# Fitting a nanobody to the loops of an acylphosphatase

How does a binder grip a surface where charged side chains, small nonpolar groups and loop backbone lie side by side? Polar groups must give up water to meet their partners, while nonpolar groups need a close fit. That is the problem posed by this site on an acylphosphatase from the FCB group of bacteria.

The target sequence, possibly one domain of a larger protein: MSSVVRRRFVVTGRVQCVGFRYFVQARASEGGLSGWVRNLPDGRVELEVQGAPEKVDQLEIALNAGPQLSRVDNVTAVECPVGEDKGRFCITH

The starting nanobody: QVQLQESGGGLVQPGGSLRLSCAASGRTFSDDAMSWFRQAPGKEREFVAVAILGGILTFYADSVQGRFTVSRDDAKNTVYLQMNSLKPEDTAVYYCAIIRERDDGEDLFYWGQGTQVTVSA

Residues are numbered sequentially along each chain, without an antibody numbering scheme. The site spans the target's loop around R14 and C17, the helical residues R21 and Y22, and neighbors including N39, L69 and R71. Each candidate carries one mutation in the nanobody and is compared with the parent sequence, the best design so far. All structures, and all gains, losses and ties, are computed estimates rather than measurements.

## CDR2 against the target's loop

What does an added hydroxyl do in F59→Y, where the binder's phenylalanine rests against target G13 and R14? The mutation is expected to reduce affinity. The candidate cannot be placed on the target with confidence, so its contacts offer no explanation, though a hydroxyl may be costly to accommodate here.

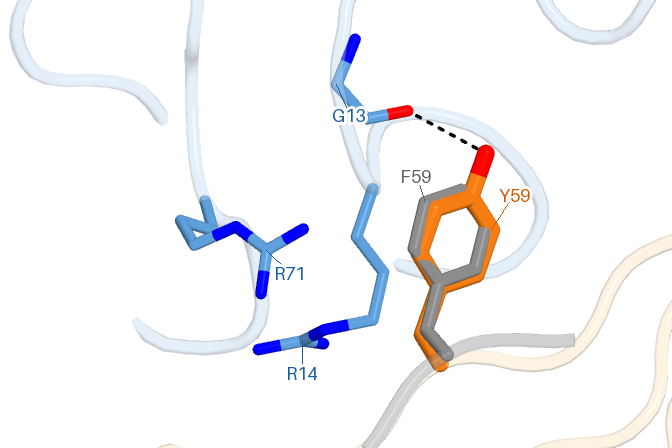
F59→Y near target G13, R14 and R71, with the old side chain gray, the new one orange and target residues blue. The close-ups each come from a single predicted structure, whose polar contacts are dashed; some don't hold up in repeat predictions, and the text doesn't count them.

## CDR3 beside the helix

How does G105→P fare, replacing a glycine that only grazes target R21, Y22 and I91? Predicted affinity falls, and again no reliable pose emerges. Proline restricts the backbone and adds a ring, and either might disturb this loop.

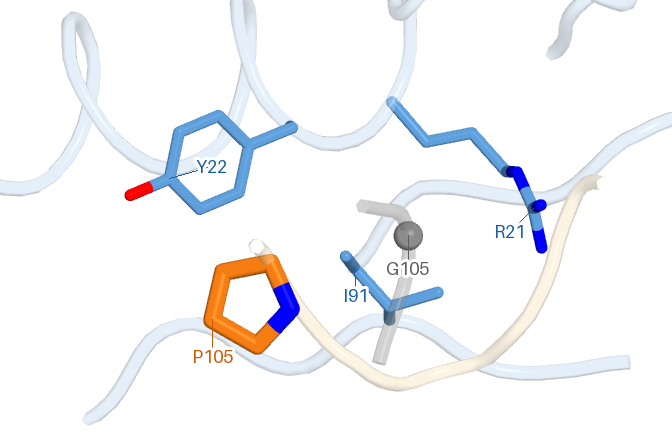
G105→P, laid onto the parent's pose, near target R21, Y22 and I91.

Next door, binder E106 makes only glancing contact with target Y22, so what follows from E106→M? This mutation is expected to enhance affinity, and it joins the parent sequence. M106 packs against Y22, probably because a flexible, nonpolar side chain suits an aromatic ring better than a carboxylate does.

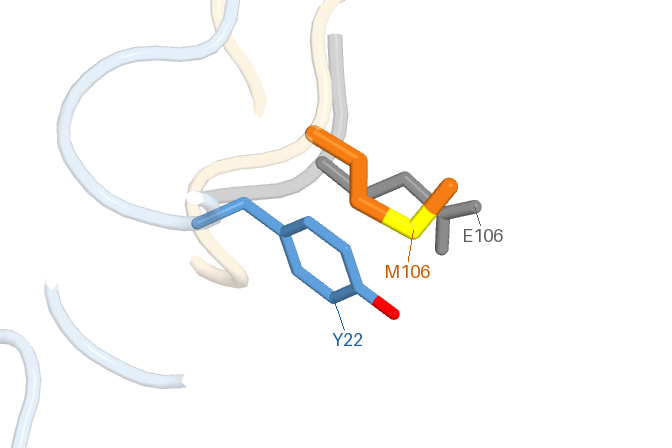
E106→M beside target Y22.

What about D107→V, given that the aspartate lies against target C17 and hydrogen-bonds to the backbone of V18 and G19? A large gain in affinity is predicted, and the parent now carries both M106 and V107. Valine gives up the hydrogen bonds and packs against target C17 and V18. Those bonds may never have repaid the cost of stripping water from a charge, whereas valine is easily buried.

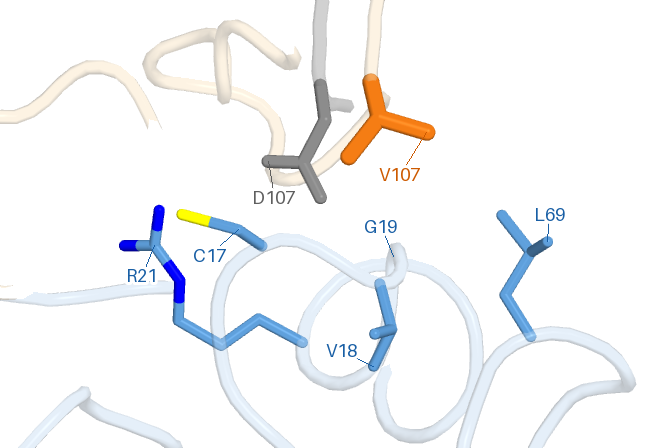
D107→V among target C17, V18, G19, R21 and L69.

Does R100→S matter, when the arginine has no lasting contact with the target? Expected affinity is essentially unchanged, and the parent keeps R100. Serine makes no steady contact either, which suggests that this side chain contributes little, although binder E101 gains some packing against target R21.

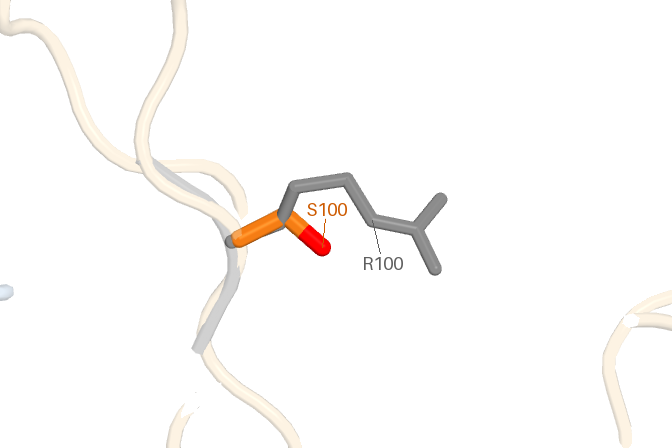
R100→S, with no target residue close enough to be drawn.

## The CDR2 contacts

Is an aliphatic side chain equivalent to the ring that covers target G13 and R14, as tested by F59→L? Leucine is expected to reduce affinity. It still meets R14 but no longer reaches G13, so the broad, flat ring probably covers this stretch better.

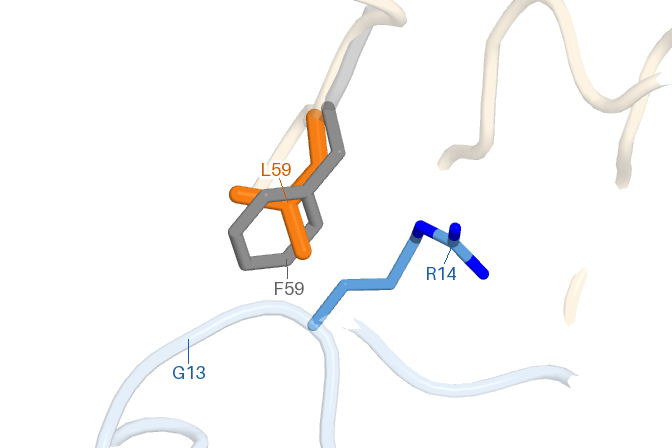
F59→L beside target G13 and R14.

Binder L53 leans on target D42, so what happens when L53→R puts a positive charge there? Modelled affinity drops sharply. The arginine forms no salt bridge with D42, and instead packs on target P41 and hydrogen-bonds to its backbone. Elsewhere, binder D103 gains contact with target H93, while V107 loses target C17. The new contacts apparently fail to compensate, a reminder that nearby opposite charges need not pair.

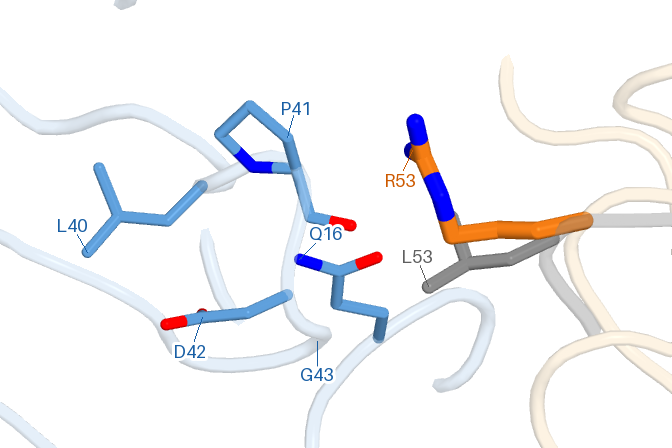
L53→R near target Q16, L40, P41, D42 and G43.

## Around C17 and Y22

What does a long side chain do in G105→R, where glycine brushes target G19, R21, Y22 and I91? It is expected to reduce affinity greatly. R105 packs on target Y22, and binder M106 loses that contact. Binder I99 also leaves target C17, while E101 trades its hydrogen bond to target N39 for one to the G19 backbone. The arginine seems to gain its place by displacing its neighbors.

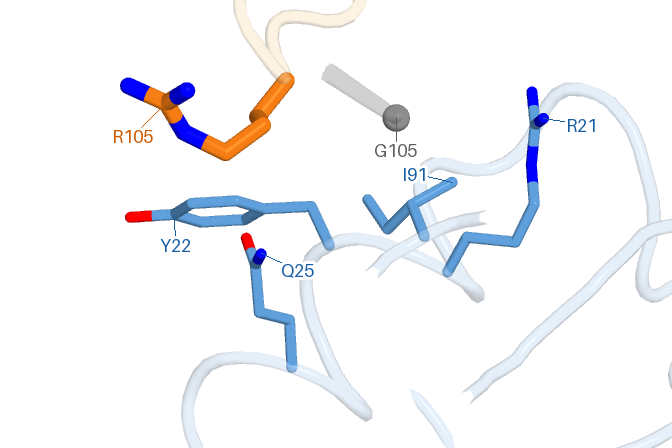
G105→R near target R21, Y22, Q25 and I91.

In CDR1, the methyl group of A33 sits against target C17, so how does A33→F compare? The prediction is a steep loss of affinity, with no dependable pose. A plausible inference is that a phenyl ring needs more room than this spot offers.

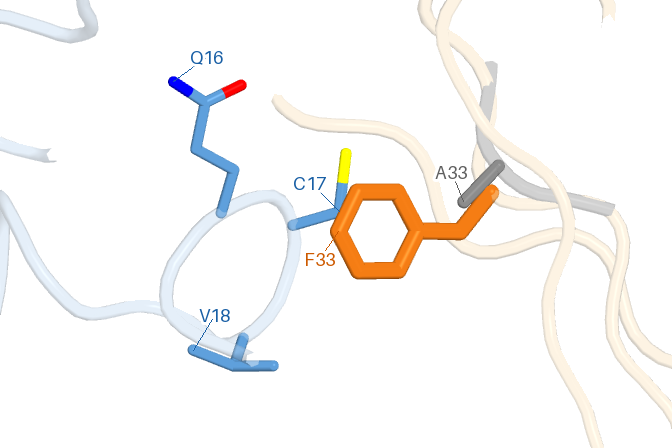
A33→F, laid onto the parent's pose, near target Q16, C17 and V18.

And D31→Y, at a position that scarcely reaches target C17? Predicted affinity stays about level, so D31 remains. Tyrosine is just as marginal a contact, suggesting that the position is too peripheral for the ring to find a partner.

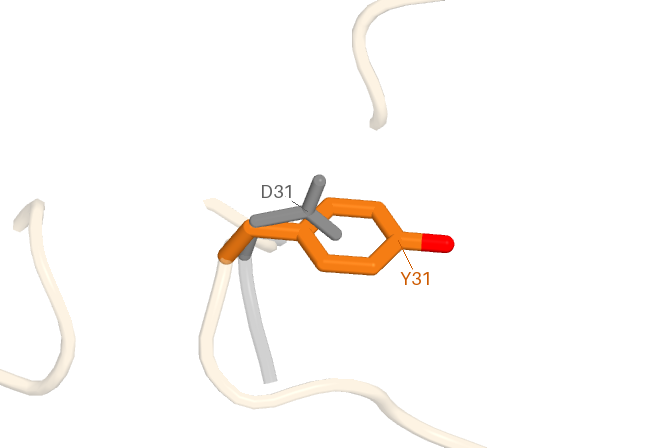
D31→Y, with no target residue close enough to be drawn.

## Side-chain size along the G13 to G19 loop

What follows when F59→G removes the side chain that lies over target G13 and R14? Affinity is expected to fall a long way, and the model finds no convincing pose. Lost packing is a likely cause, perhaps along with a looser backbone. Together with tyrosine and leucine, this points to a preference for a plain aromatic ring.

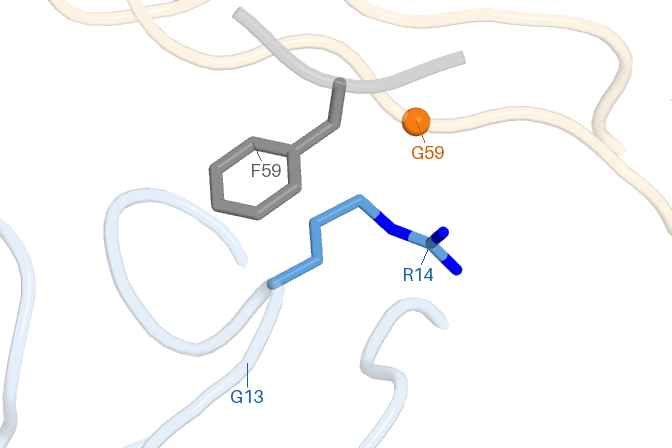
F59→G beside target G13 and R14.

Binder V107 nestles against target C17 and V18, so how does the longer chain of V107→M fit? It is expected to reduce affinity. Methionine packs on target V18 and G19 rather than C17, and binder I99 loses C17 too. New contacts from binder E101 to target G19 and R21, and from D103 to target H93, evidently do not make up the difference. The position seems to suit a side chain that is compact as well as nonpolar.

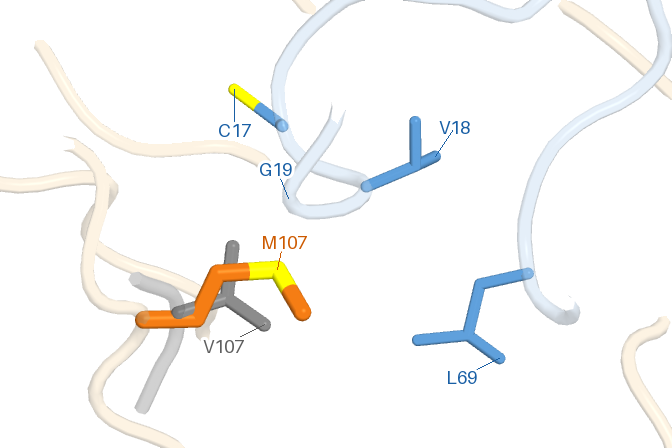
V107→M among target C17, V18, G19 and L69.

Does flexibility make a difference in A33→M, where alanine touches target C17? Computed affinity is far lower, and no trustworthy pose is found. Since a flexible chain and a rigid ring both fare badly, limited space is the simplest reading.

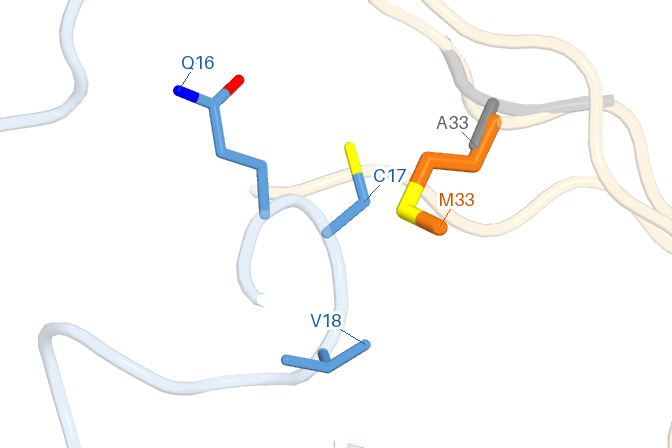
A33→M, laid onto the parent's pose, near target Q16, C17 and V18.

## The tip of CDR3

How is a short, branched residue received in G105→T, given glycine's light contact with target G19, R21, Y22 and I91? A large reduction in affinity is expected. Threonine only skims target Y22, while binder M106 loses Y22 and V107 loses target C17. Binder E101 gives up target N39 and bonds to the backbone of V18 and G19. Even this much bulk appears to rearrange the loop.

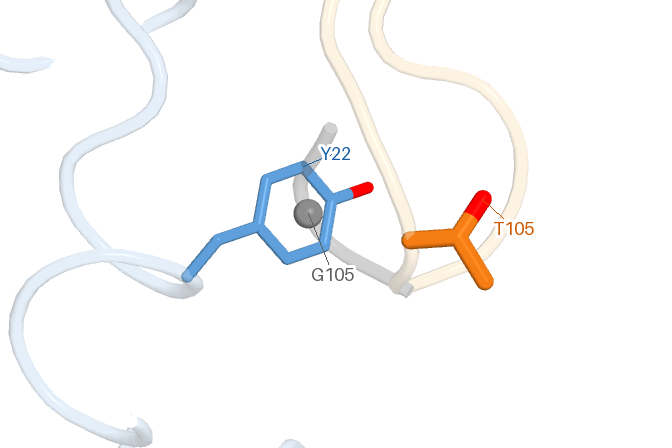
G105→T near target Y22, with the parent laid onto the candidate's pose.

What, then, of G105→A, which adds a single methyl group amid those same light contacts? Affinity is predicted to hold roughly steady, and the parent keeps glycine. Alanine packs on target R21 and Y22, binder E101 gains a bond to the target's G19 backbone, and V107 loses target C17. Unlike arginine and threonine, alanine preserves the hold of M106 on target Y22 and of E101 on target N39. There seems to be room for a methyl and little more.

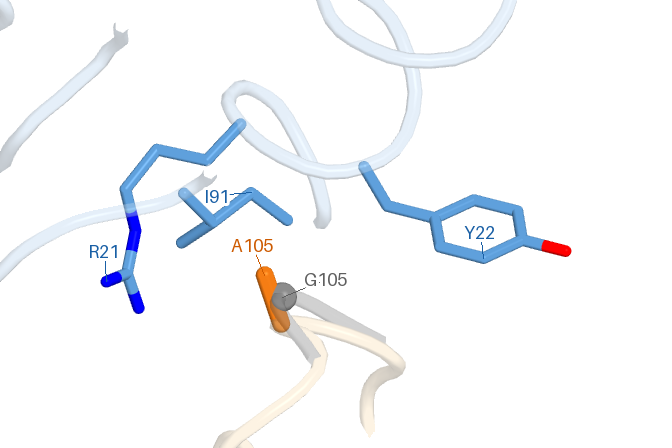
G105→A near target R21, Y22 and I91.

Binder D104 sits at the fringe of target Y22 and I91, so what does a nonpolar replacement, D104→L, bring? It is expected to reduce affinity. Leucine engages them no more closely, binder E101 picks up the target's G19 backbone, and V107 loses target C17. Alanine at 105 causes the same two shifts without a penalty, so they do not readily explain the result.

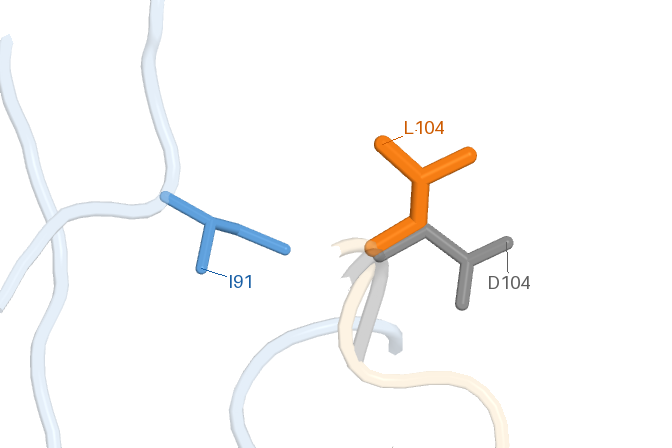
D104→L near target I91.

Is the answer different for D104→T, which puts a small polar residue at that same fringe of target Y22 and I91? Here too, predicted affinity declines. The contacts are essentially unchanged and leave the loss unexplained. Aspartate may help shape the loop, or its charge may suit an arginine-rich site.

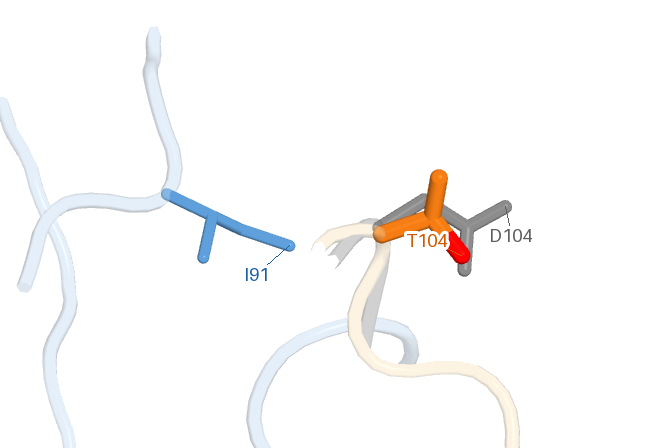
D104→T near target I91.

## The base of CDR3

Binder F109 packs against target L69, so what does the amide of F109→N do in its place? The mutation is expected to reduce affinity. Asparagine makes no lasting contact, and binder V107 loses both target C17 and V18, although E101 and D103 gain packing on target R21 and H93, respectively. The ring probably covers L69 while also steadying the neighboring valine.

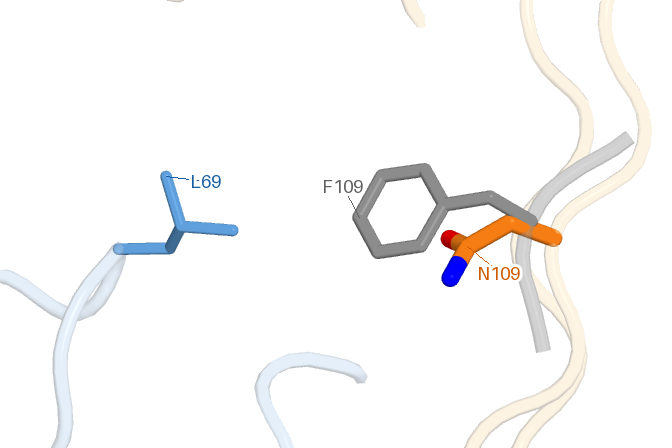
F109→N beside target L69.

## What the site favors

The best design carries E106→M and D107→V. Its expected affinity is far above that of the starting nanobody, and its interface is modelled with moderate confidence.

The final sequence: QVQLQESGGGLVQPGGSLRLSCAASGRTFSDDAMSWFRQAPGKEREFVAVAILGGILTFYADSVQGRFTVSRDDAKNTVYLQMNSLKPEDTAVYYCAIIRERDDGMVLFYWGQGTQVTVSA

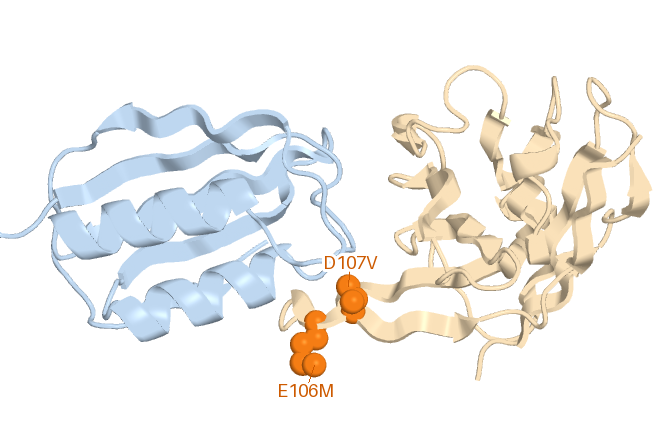
The final complex, with the target pale blue, the binder pale orange and the side chains that differ from the start shown as orange spheres.

The predictions favor closely fitted nonpolar contacts. Target C17 is the hub, met by binder A33, I99 and V107. Position 33 does best small, and 107 compact and nonpolar, also covering target V18. Methionine at 106 suits target Y22, leucine at 53 rests on target D42, and phenylalanine is preferred both at 59, over target G13 and R14, and at 109, against target L69.

Several modelled contacts go untested by mutation. Binder E101 forms a salt bridge with target R21 and hydrogen-bonds to N39 and the C17 backbone, D62 pairs with target R71, and F47 packs on target R14.

The predictions also favor glycine or alanine at 105 and aspartate at 104, while 31 and 100 tolerate the one substitution tried at each. They argue against bulk at 33 or 105, arginine at 53, a charged or long side chain at 107, and replacing either the 59 or the 109 ring with the alternatives tried.